Mutating a minibinder against a BLUF domain-containing protein

Target sequence: MMAATTNAEASVLSVVYTSTAVVPFSRDDLFELLEHSRENNARDGLTGMLLYRGGRFLQVLEGPEDAVRTRIEAIRADERHERFGVLIEETADERHFPDWTMGFASDAASEGVPGYLTTFAGIDADDARAGADGAGADGPSPEAEAALRQLLGFFEDPANHVQ

Starting binder sequence: SELELHRKLARKLKQASYFFFLADLLDAESEEDIEEVKKNYKKFMKKLDKMIEKVKKIIEKAIKKRQ

Backbone model:
């Protein structure tokens, strides 16, 4: 059953869509939305990330195809937003956010700092803590640490992000 | 293990890359801008994947030298 196993593993559907809030969501509105989304996603085996900026939503929703499509239909029918549009729909080998029933970022997280930066603000610190946990008591050897720093430096170098 | 550290870092960097891609998509104002954002993301991910593999091999060599 190689094809069925491959299809089952590759049956993770990832959908990215945008929409516009009919009435801008307050912070409390967003927390309520996120709470319900997280509960629904946990129940249905879905993961994702929600961005909200200037009255616009962008969301990725990932999981089994039928669960994703059913949820997308419910979301499209929600009257609290309009101009629903799918930007990406693809089958993937793995989820982009497997540990997030629904991550969240908005432009209101702190004084003008985009919310996505707040969500990943500790990437260096989290990497160091995760590395220490994964390597055990002593941490990586100097050679391995230097190599890992090369990788992080590549990622942080703006020259590598622009063509 | 050191390879586990590498795997966890690589995963976090891929997640961050996709998150920034989503943020760029949210800011895109036209279908042409959307396609450019997608193209740039694909190019960056190829470079990142190559660097991830390069670093993995450096770590593997370091482990072998200690054995």
């Amino acid at each position: 059953m190689m094809a069925a196993t491959t299809n089952a593993e590759a049956s993770v559907l990832s959908v990215v869509y945008t929409s516009t809030a009919v009435v801008p969501f307050s912070r409390d509105d967003l927390f309520e939305l996120l709470e319900h989304s997280r509960e629904n996603n946990a129940r249905d085996g879905l993961t994702g990330m929600l961005l909200y900026r200037g009255g616009r939503f962008l969301q990725v929703l990932e999981g089994p195809e039928d669960a994703v499509r059913t949820r997308i239909e419910a979301i499209r029918a929600d009257e609290r937003h309009e101009r629903f549009g799918v930007l990406i729909e693809e089958t993937a080998d793995e989820r982009h956010f497997p540990d997030w029933t629904m991550g969240f970022a908005s432009d209101a997280a702190s004084e003008g700092v985009p919310g996505y930066l707040t969500t990943f603000a500790g990437i260096d610190a989290d990497d160091a803590r995760a590395g220490a946990d994964g390597a055990g008591a002593d941490g990586p050897s100097p050679e391995a640490e230097a190599a890992l720093r090369q990788l992080l430096g590549f990622f942080e170098d703006p020259a590598n992000h622009v063509q | 293990s050191e390879l586990e550290l590498h795997r966890k870092l690589a995963r976090k960097l891929k997640q961050a890359s996709y998150f920034f891609f989503l943020a760029d998509l949210l800011d895109a104002e036209s279908e042409e801008d959307i396609e450019e954002v997608k193209k740039n993301y694909k190019k960056f991910m190829k470079k990142l994947d190559k660097m991830i593999e390069k670093v993995k091999k450096i770590i593997e060599k370091a482990i072998k030298k200690r054995q």

All structures and binding effects described here are computed, not measured.

1. Gain, loss or no change from I34W/F44R? A predicted loss. In the binder's second helix, Phe44 nestles among target Phe154, Phe155, Asn160 and His161, while arginine keeps only Phe154 and Asn160. A flexible, charged chain is probably a poor substitute for a ring in this aromatic patch. Trp34, in the same helix, meets target Leu87 more fully than isoleucine does, but the pair is not kept.

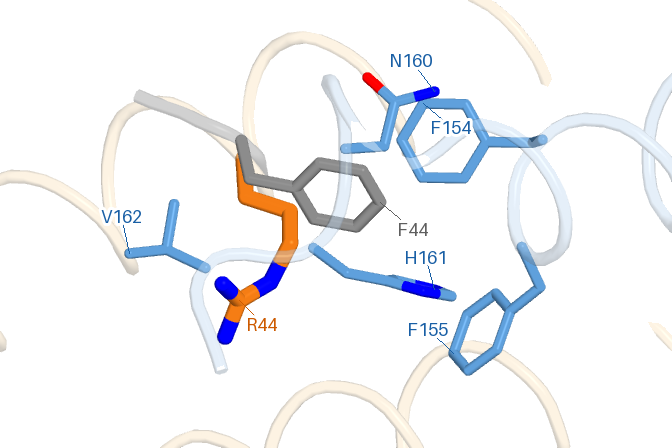
F44R beside target Phe154, Phe155, Asn160 and His161, with the old side chain gray, the new one orange and the target's residues blue. Dashes in these pictures mark polar contacts in a single prediction; the discussion ignores those that don't recur across predictions.

2. If F19L/M51G were built, would it bind better than the baseline? Probably not; it is predicted to fall far short. First-helix Phe19 lies against target Met49, Leu51, Ala105 and Phe120, whereas leucine reaches only Met49 and Leu58. Second-helix Met51 covers target Gln150, Leu151 and Phe154, but glycine merely grazes Leu151. The binder also shifts position, plausibly because both helices lose bulk and glycine favors helix poorly.

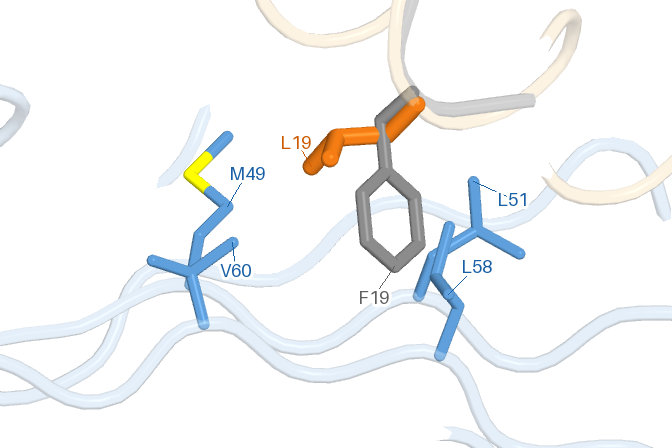
F19L near target Met49, Leu51 and Leu58, with the old binder laid onto the new pose.

3. If we introduce F44I/L48I, should the binder improve? No, expect a decline. Both mutations sit in the second helix. Ile48 keeps leucine's contact with target Phe154, but Ile44 meets only target Asn160 and Val162, leaving the aromatic residues behind. This suggests that being hydrophobic is not enough at position 44, though having β-branched residues at both sites may also weaken the helix.

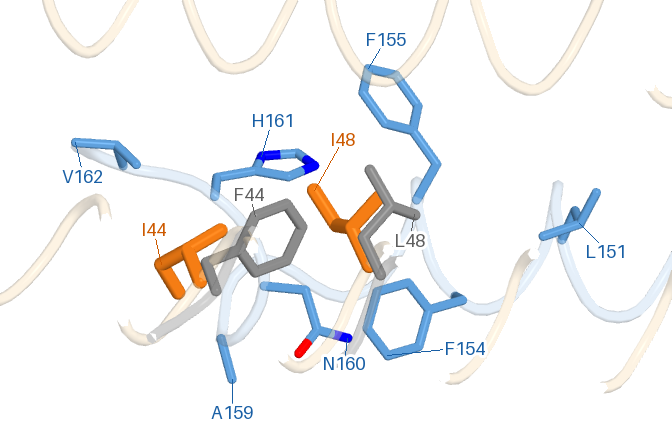
F44I/L48I with target Phe154, Phe155, Asn160 and Val162.

4. Is L13R/L25A beneficial, detrimental or neutral? Strongly detrimental, by prediction. In the baseline's first helix, Leu13 rests on target Leu151 and Phe155, and Leu25 brushes target Val16, Leu58, Leu87 and Ile88. The candidate cannot be placed reliably on the target, so its contacts are unknown. Putting a charge against a greasy surface is a likely cost, and shrinking Leu25 may be another.

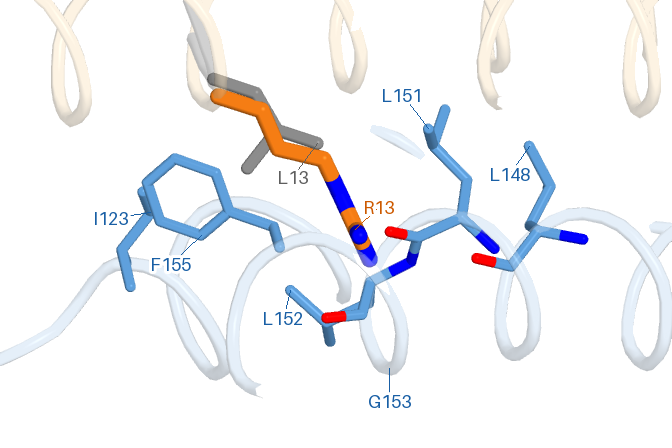
L13R near target Leu151 and Phe155, with the candidate laid onto the baseline's pose.

5. Does L5M/I59F bring a gain, a loss or no change? A large computed loss. First-helix Met5 retains target Pro140 and Leu148 but drops leucine's contact with Gly131. Second-helix Phe59 meets target Ala144 and Leu148, just as isoleucine does. Nearby, binder Glu2 loses target Pro140 and binder His6 loses target Leu148. The new shapes may crowd this end of the binder, although the contacts hardly explain so large a drop.

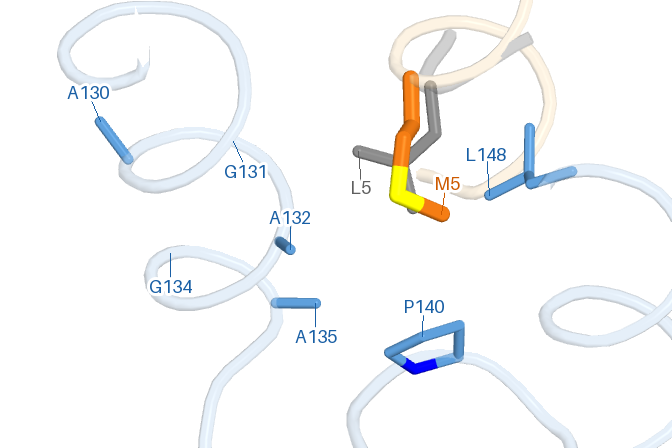
L5M beside target Gly131, Pro140 and Leu148.

6. Would F20Y/K38M, once made, beat the baseline? Most likely, yes. First-helix Phe20 only skims target Phe155, while tyrosine settles against target Tyr116 and Phe120, and neighboring binder Phe19 gains target Phe97. In the second helix, Met38 gives up lysine's hydrogen bond to the backbone of target Leu87 but stays on Ile88, a nonpolar partner that may suit it. Either mutation could be responsible, and both enter the baseline.

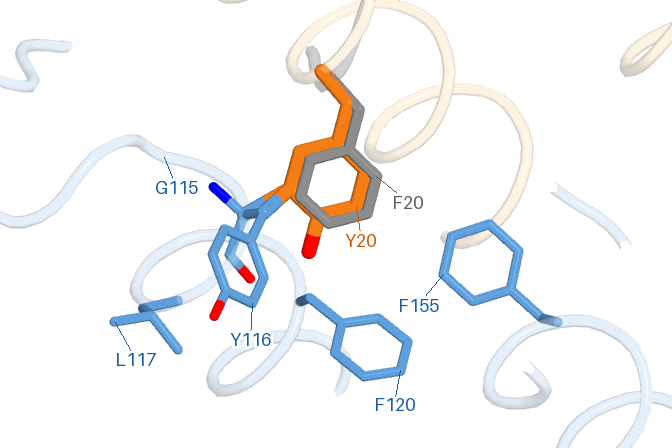
F20Y with target Tyr116, Phe120 and Phe155.

7. Should we expect F21L/M51E to improve the binder? Yes, an improvement is expected. Second-helix Glu51 keeps methionine's contacts with target Leu151 and Phe154 and adds a hydrogen bond to Gln150. Its carbon stem can cover nonpolar surface while its tip takes a polar partner, which glycine could not do. First-helix Leu21 has less contact with target Ile88 than phenylalanine had. The hydrogen bond is a plausible, though untested, source of the gain, and both mutations join the baseline.

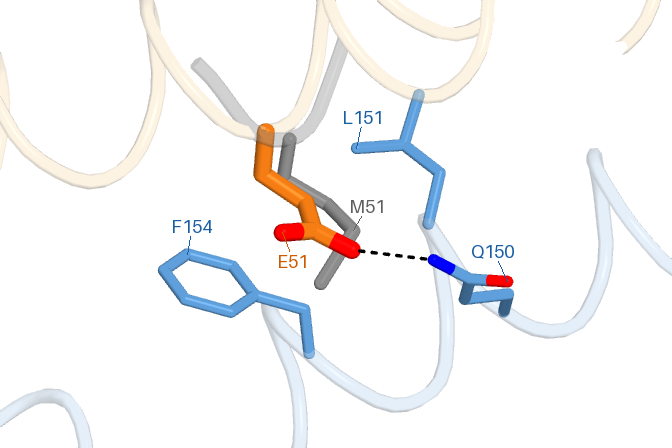
M51E with target Gln150, Leu151 and Phe154.

8. Which word fits L9M/R66S: beneficial, detrimental or neutral? Detrimental, in the model. First-helix Met9 touches the same target residues as leucine, Leu148 and Leu151. At the end of the second helix, Arg66 hydrogen-bonds to target Ser141, while the much shorter serine has no lasting contact. The missing bond may explain the decline, as may methionine's greater flexibility.

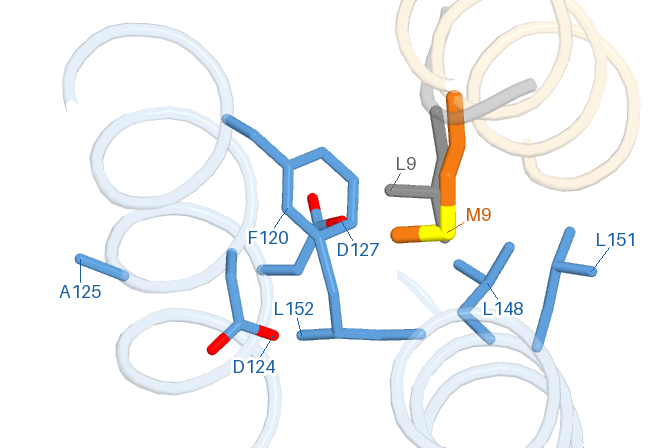
L9M beside target Leu148 and Leu151.

9. Gain, loss or no change from D27S/A62Q? The prediction is a loss. At the end of the first helix, Asp27 forms a salt bridge with target Arg53, which serine reduces to a hydrogen bond. Second-helix Gln62 lies against target Glu143, a residue alanine scarcely reaches. The added contact seemingly fails to make up for the lost charge pairing.

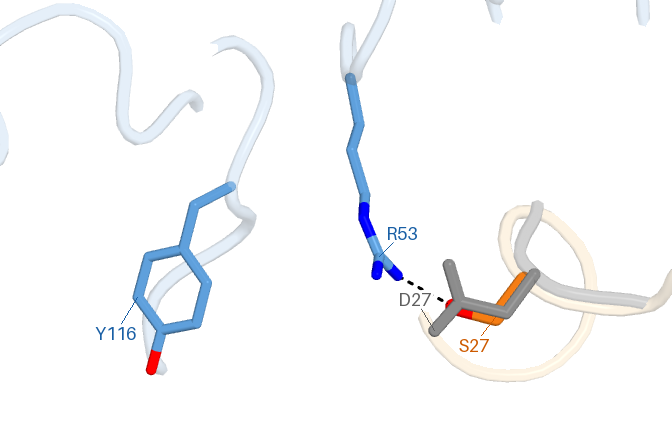
D27S with target Arg53 and Tyr116.

10. Assuming A28L/F44M were built, would it outdo the baseline? Probably not; it is expected to bind much more weakly. Ala28, in the loop between the binder's helices, makes a backbone hydrogen bond to target Arg56 that disappears with leucine. Met44 keeps only target His161 from phenylalanine's patch. The bulkier residue may reshape the loop, while position 44 again seems to miss its ring.

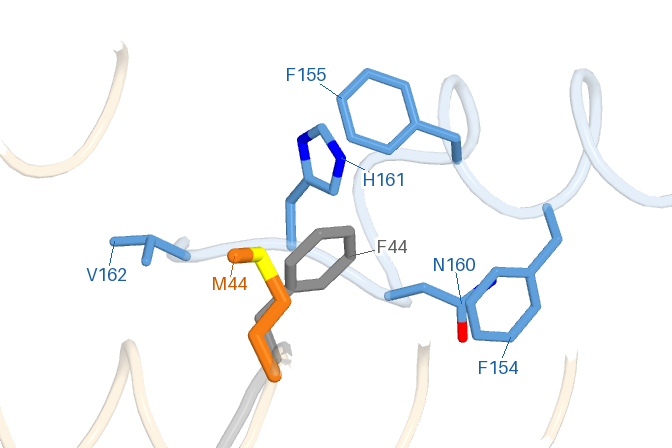
F44M with target Phe154, Phe155, Asn160 and His161.

11. Would introducing K8L/L25A help? No, expect a steep decline. Both sites are in the first helix, and position 8 has no persistent target contact with either side chain. Leu25 leans on target Leu87, whereas alanine only brushes Leu58 and Leu87. Binder Phe19 also loses target Phe97. Both candidates carrying L25A fare very poorly, which points to a need for bulk here, though neither tests it alone.

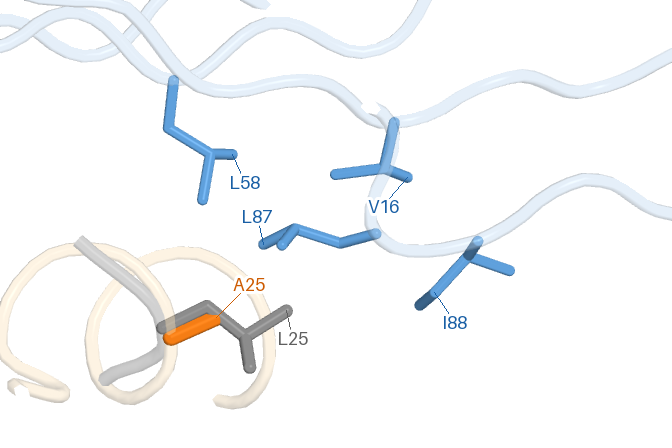
L25A among target Val16, Leu58, Leu87 and Ile88.

12. Beneficial, detrimental or neutral: what is L5I/I59V? It is predicted to be detrimental. First-helix Ile5 keeps leucine's contacts with target Pro140 and Leu148. Second-helix Ile59 spans target Ala144, Ala147 and Leu148, but the smaller valine reaches only Leu148. Binder Glu2 also loses a hydrogen bond to target Ser141. Taken with L5M/I59F, this suggests a close fit that tolerates little change in size or shape.

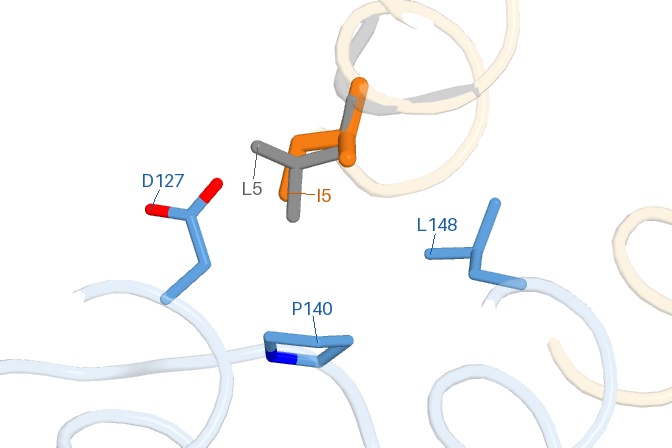
L5I beside target Pro140 and Leu148.

13. Is Q15E/Y20F a gain, a loss or no change? A modelled loss. In the first helix, Gln15 hydrogen-bonds to the backbone of target His96 and touches Phe97 and Phe120. Glutamate, which lacks the amide's hydrogen donor, keeps Phe97 and bonds to target Trp100 instead. Tyr20 contacts target Phe155 in the current baseline, and phenylalanine keeps that contact and adds Leu117. Tyrosine is on the better side of both comparisons at position 20, but the lost backbone bond could equally explain this one.

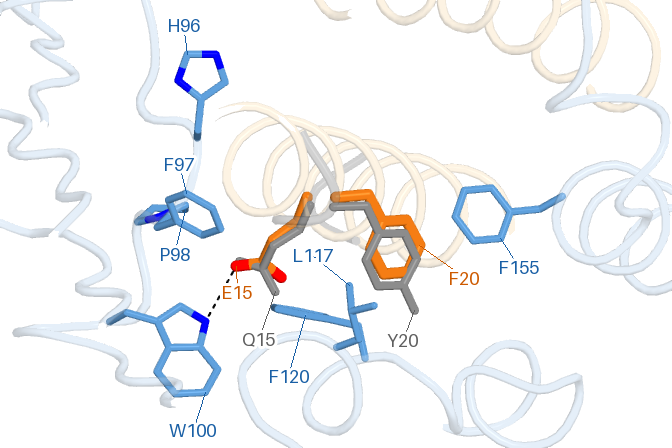
Q15E/Y20F with target His96, Phe97, Trp100, Leu117 and Phe155.

14. If it were made, would L22F/D27E bind better than the baseline? Probably not; it should fall well short. First-helix Leu22 sits among target Val16, Met49, Leu51, Leu58, Val60 and Phe97. Phenylalanine meets the same residues but may be too big, since binder Phe19 loses target Ala105 and Tyr116. Glu27 keeps aspartate's charge yet loses the salt bridge to target Arg53, suggesting that length matters too. New contacts from binder Arg7 and Arg11 to target Glu94 do not rescue the candidate.

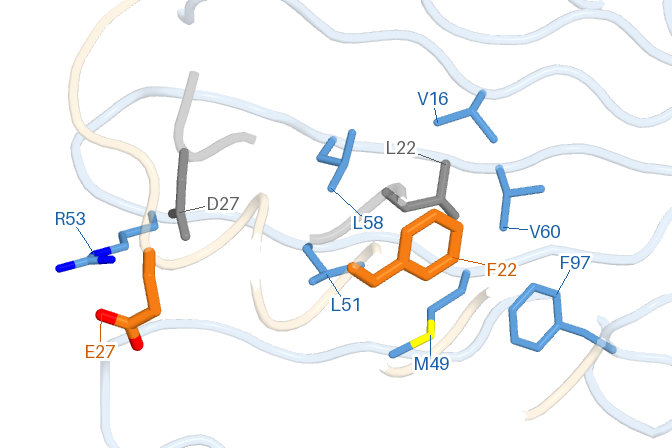
L22F/D27E with target Val16, Met49, Leu51, Arg53, Leu58, Val60 and Phe97.

15. Should the binder improve with L26F/F44G? No, a decline is expected. First-helix Phe26 keeps leucine's contacts with target Leu51, Arg56, Phe57 and Leu58, along with the backbone hydrogen bond to Arg56, and adds Tyr52 and Arg53. Second-helix Gly44 has no side chain and only grazes target His161 and Val162. Vacating the aromatic patch probably outweighs any benefit at position 26.

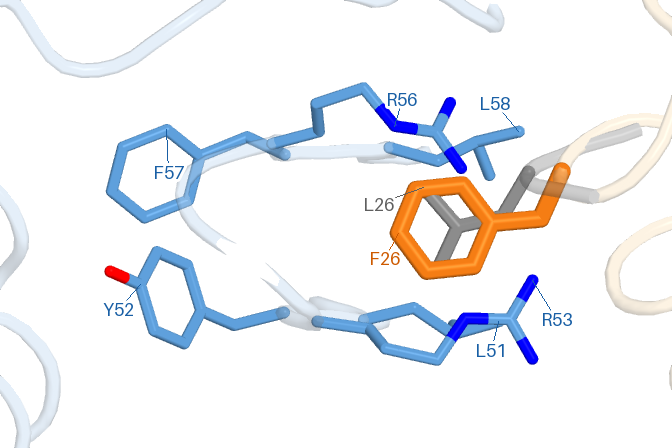
L26F with target Leu51, Tyr52, Arg53, Arg56, Phe57 and Leu58.

16. Would you call E2A/S17M beneficial, detrimental or neutral? Detrimental, as computed. At the start of the first helix, Glu2 lies against target Pro140 and Ala144 and hydrogen-bonds to Ser141, including its backbone. Alanine cannot make these bonds, and binder Arg66 loses its own bond to that serine. Further along the helix, Met17 has only glancing contact with target Phe155, as serine did, and with His161. The lost polar contacts are the likelier cause.

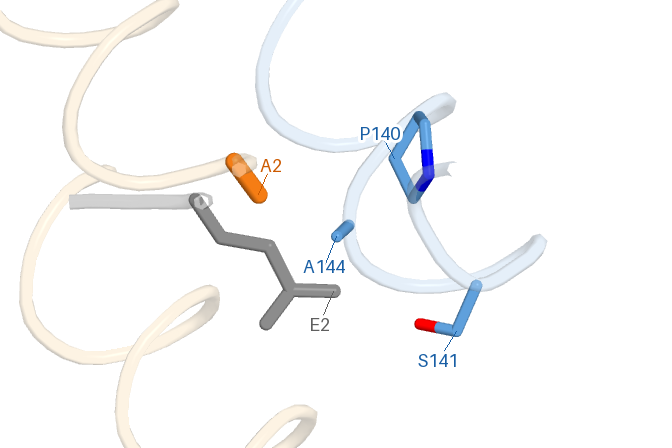
E2A beside target Pro140, Ser141 and Ala144.

The best design is candidate 7, which carries F20Y/F21L/K38M/M51E. It is predicted to bind far better than the starting binder, and its interface is modelled with confidence.

Final binder sequence: SELELHRKLARKLKQASYFYLLADLLDAESEEDIEEVMKNYKKFMKKLDKEIEKVKKIIEKAIKKRQ

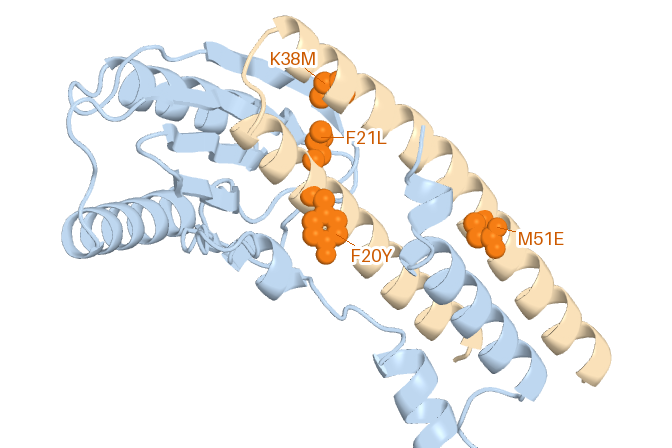
The final complex, with the target pale blue, the binder pale orange and the side chains that differ from the start as orange spheres.

What does this target want? Since every candidate pairs its mutations, the preferences at single positions are inferences. The predictions favor well-fitted hydrophobic side chains: binder Phe19, Leu22, Leu25 and Leu26 over the target's strands, and binder Leu5, Leu9, Leu13 and Ile59 along the target helix bearing Leu148 and Leu151. They also favor an aromatic ring at binder position 44, against target Phe154 and Phe155. Tyr20, Leu21 and Met38 belong to the improving pairs.

Around this core, the predictions favor polar groups of the right length and chemistry: binder Glu2 and Arg66 for target Ser141, binder Gln15 for the backbone of target His96, binder Asp27 for target Arg53, and binder Glu51 for target Gln150. They argue against a charge at binder position 13, shrinking 19, 25 or 51, enlarging 22 or 28, resizing 59, and giving up the ring at 44.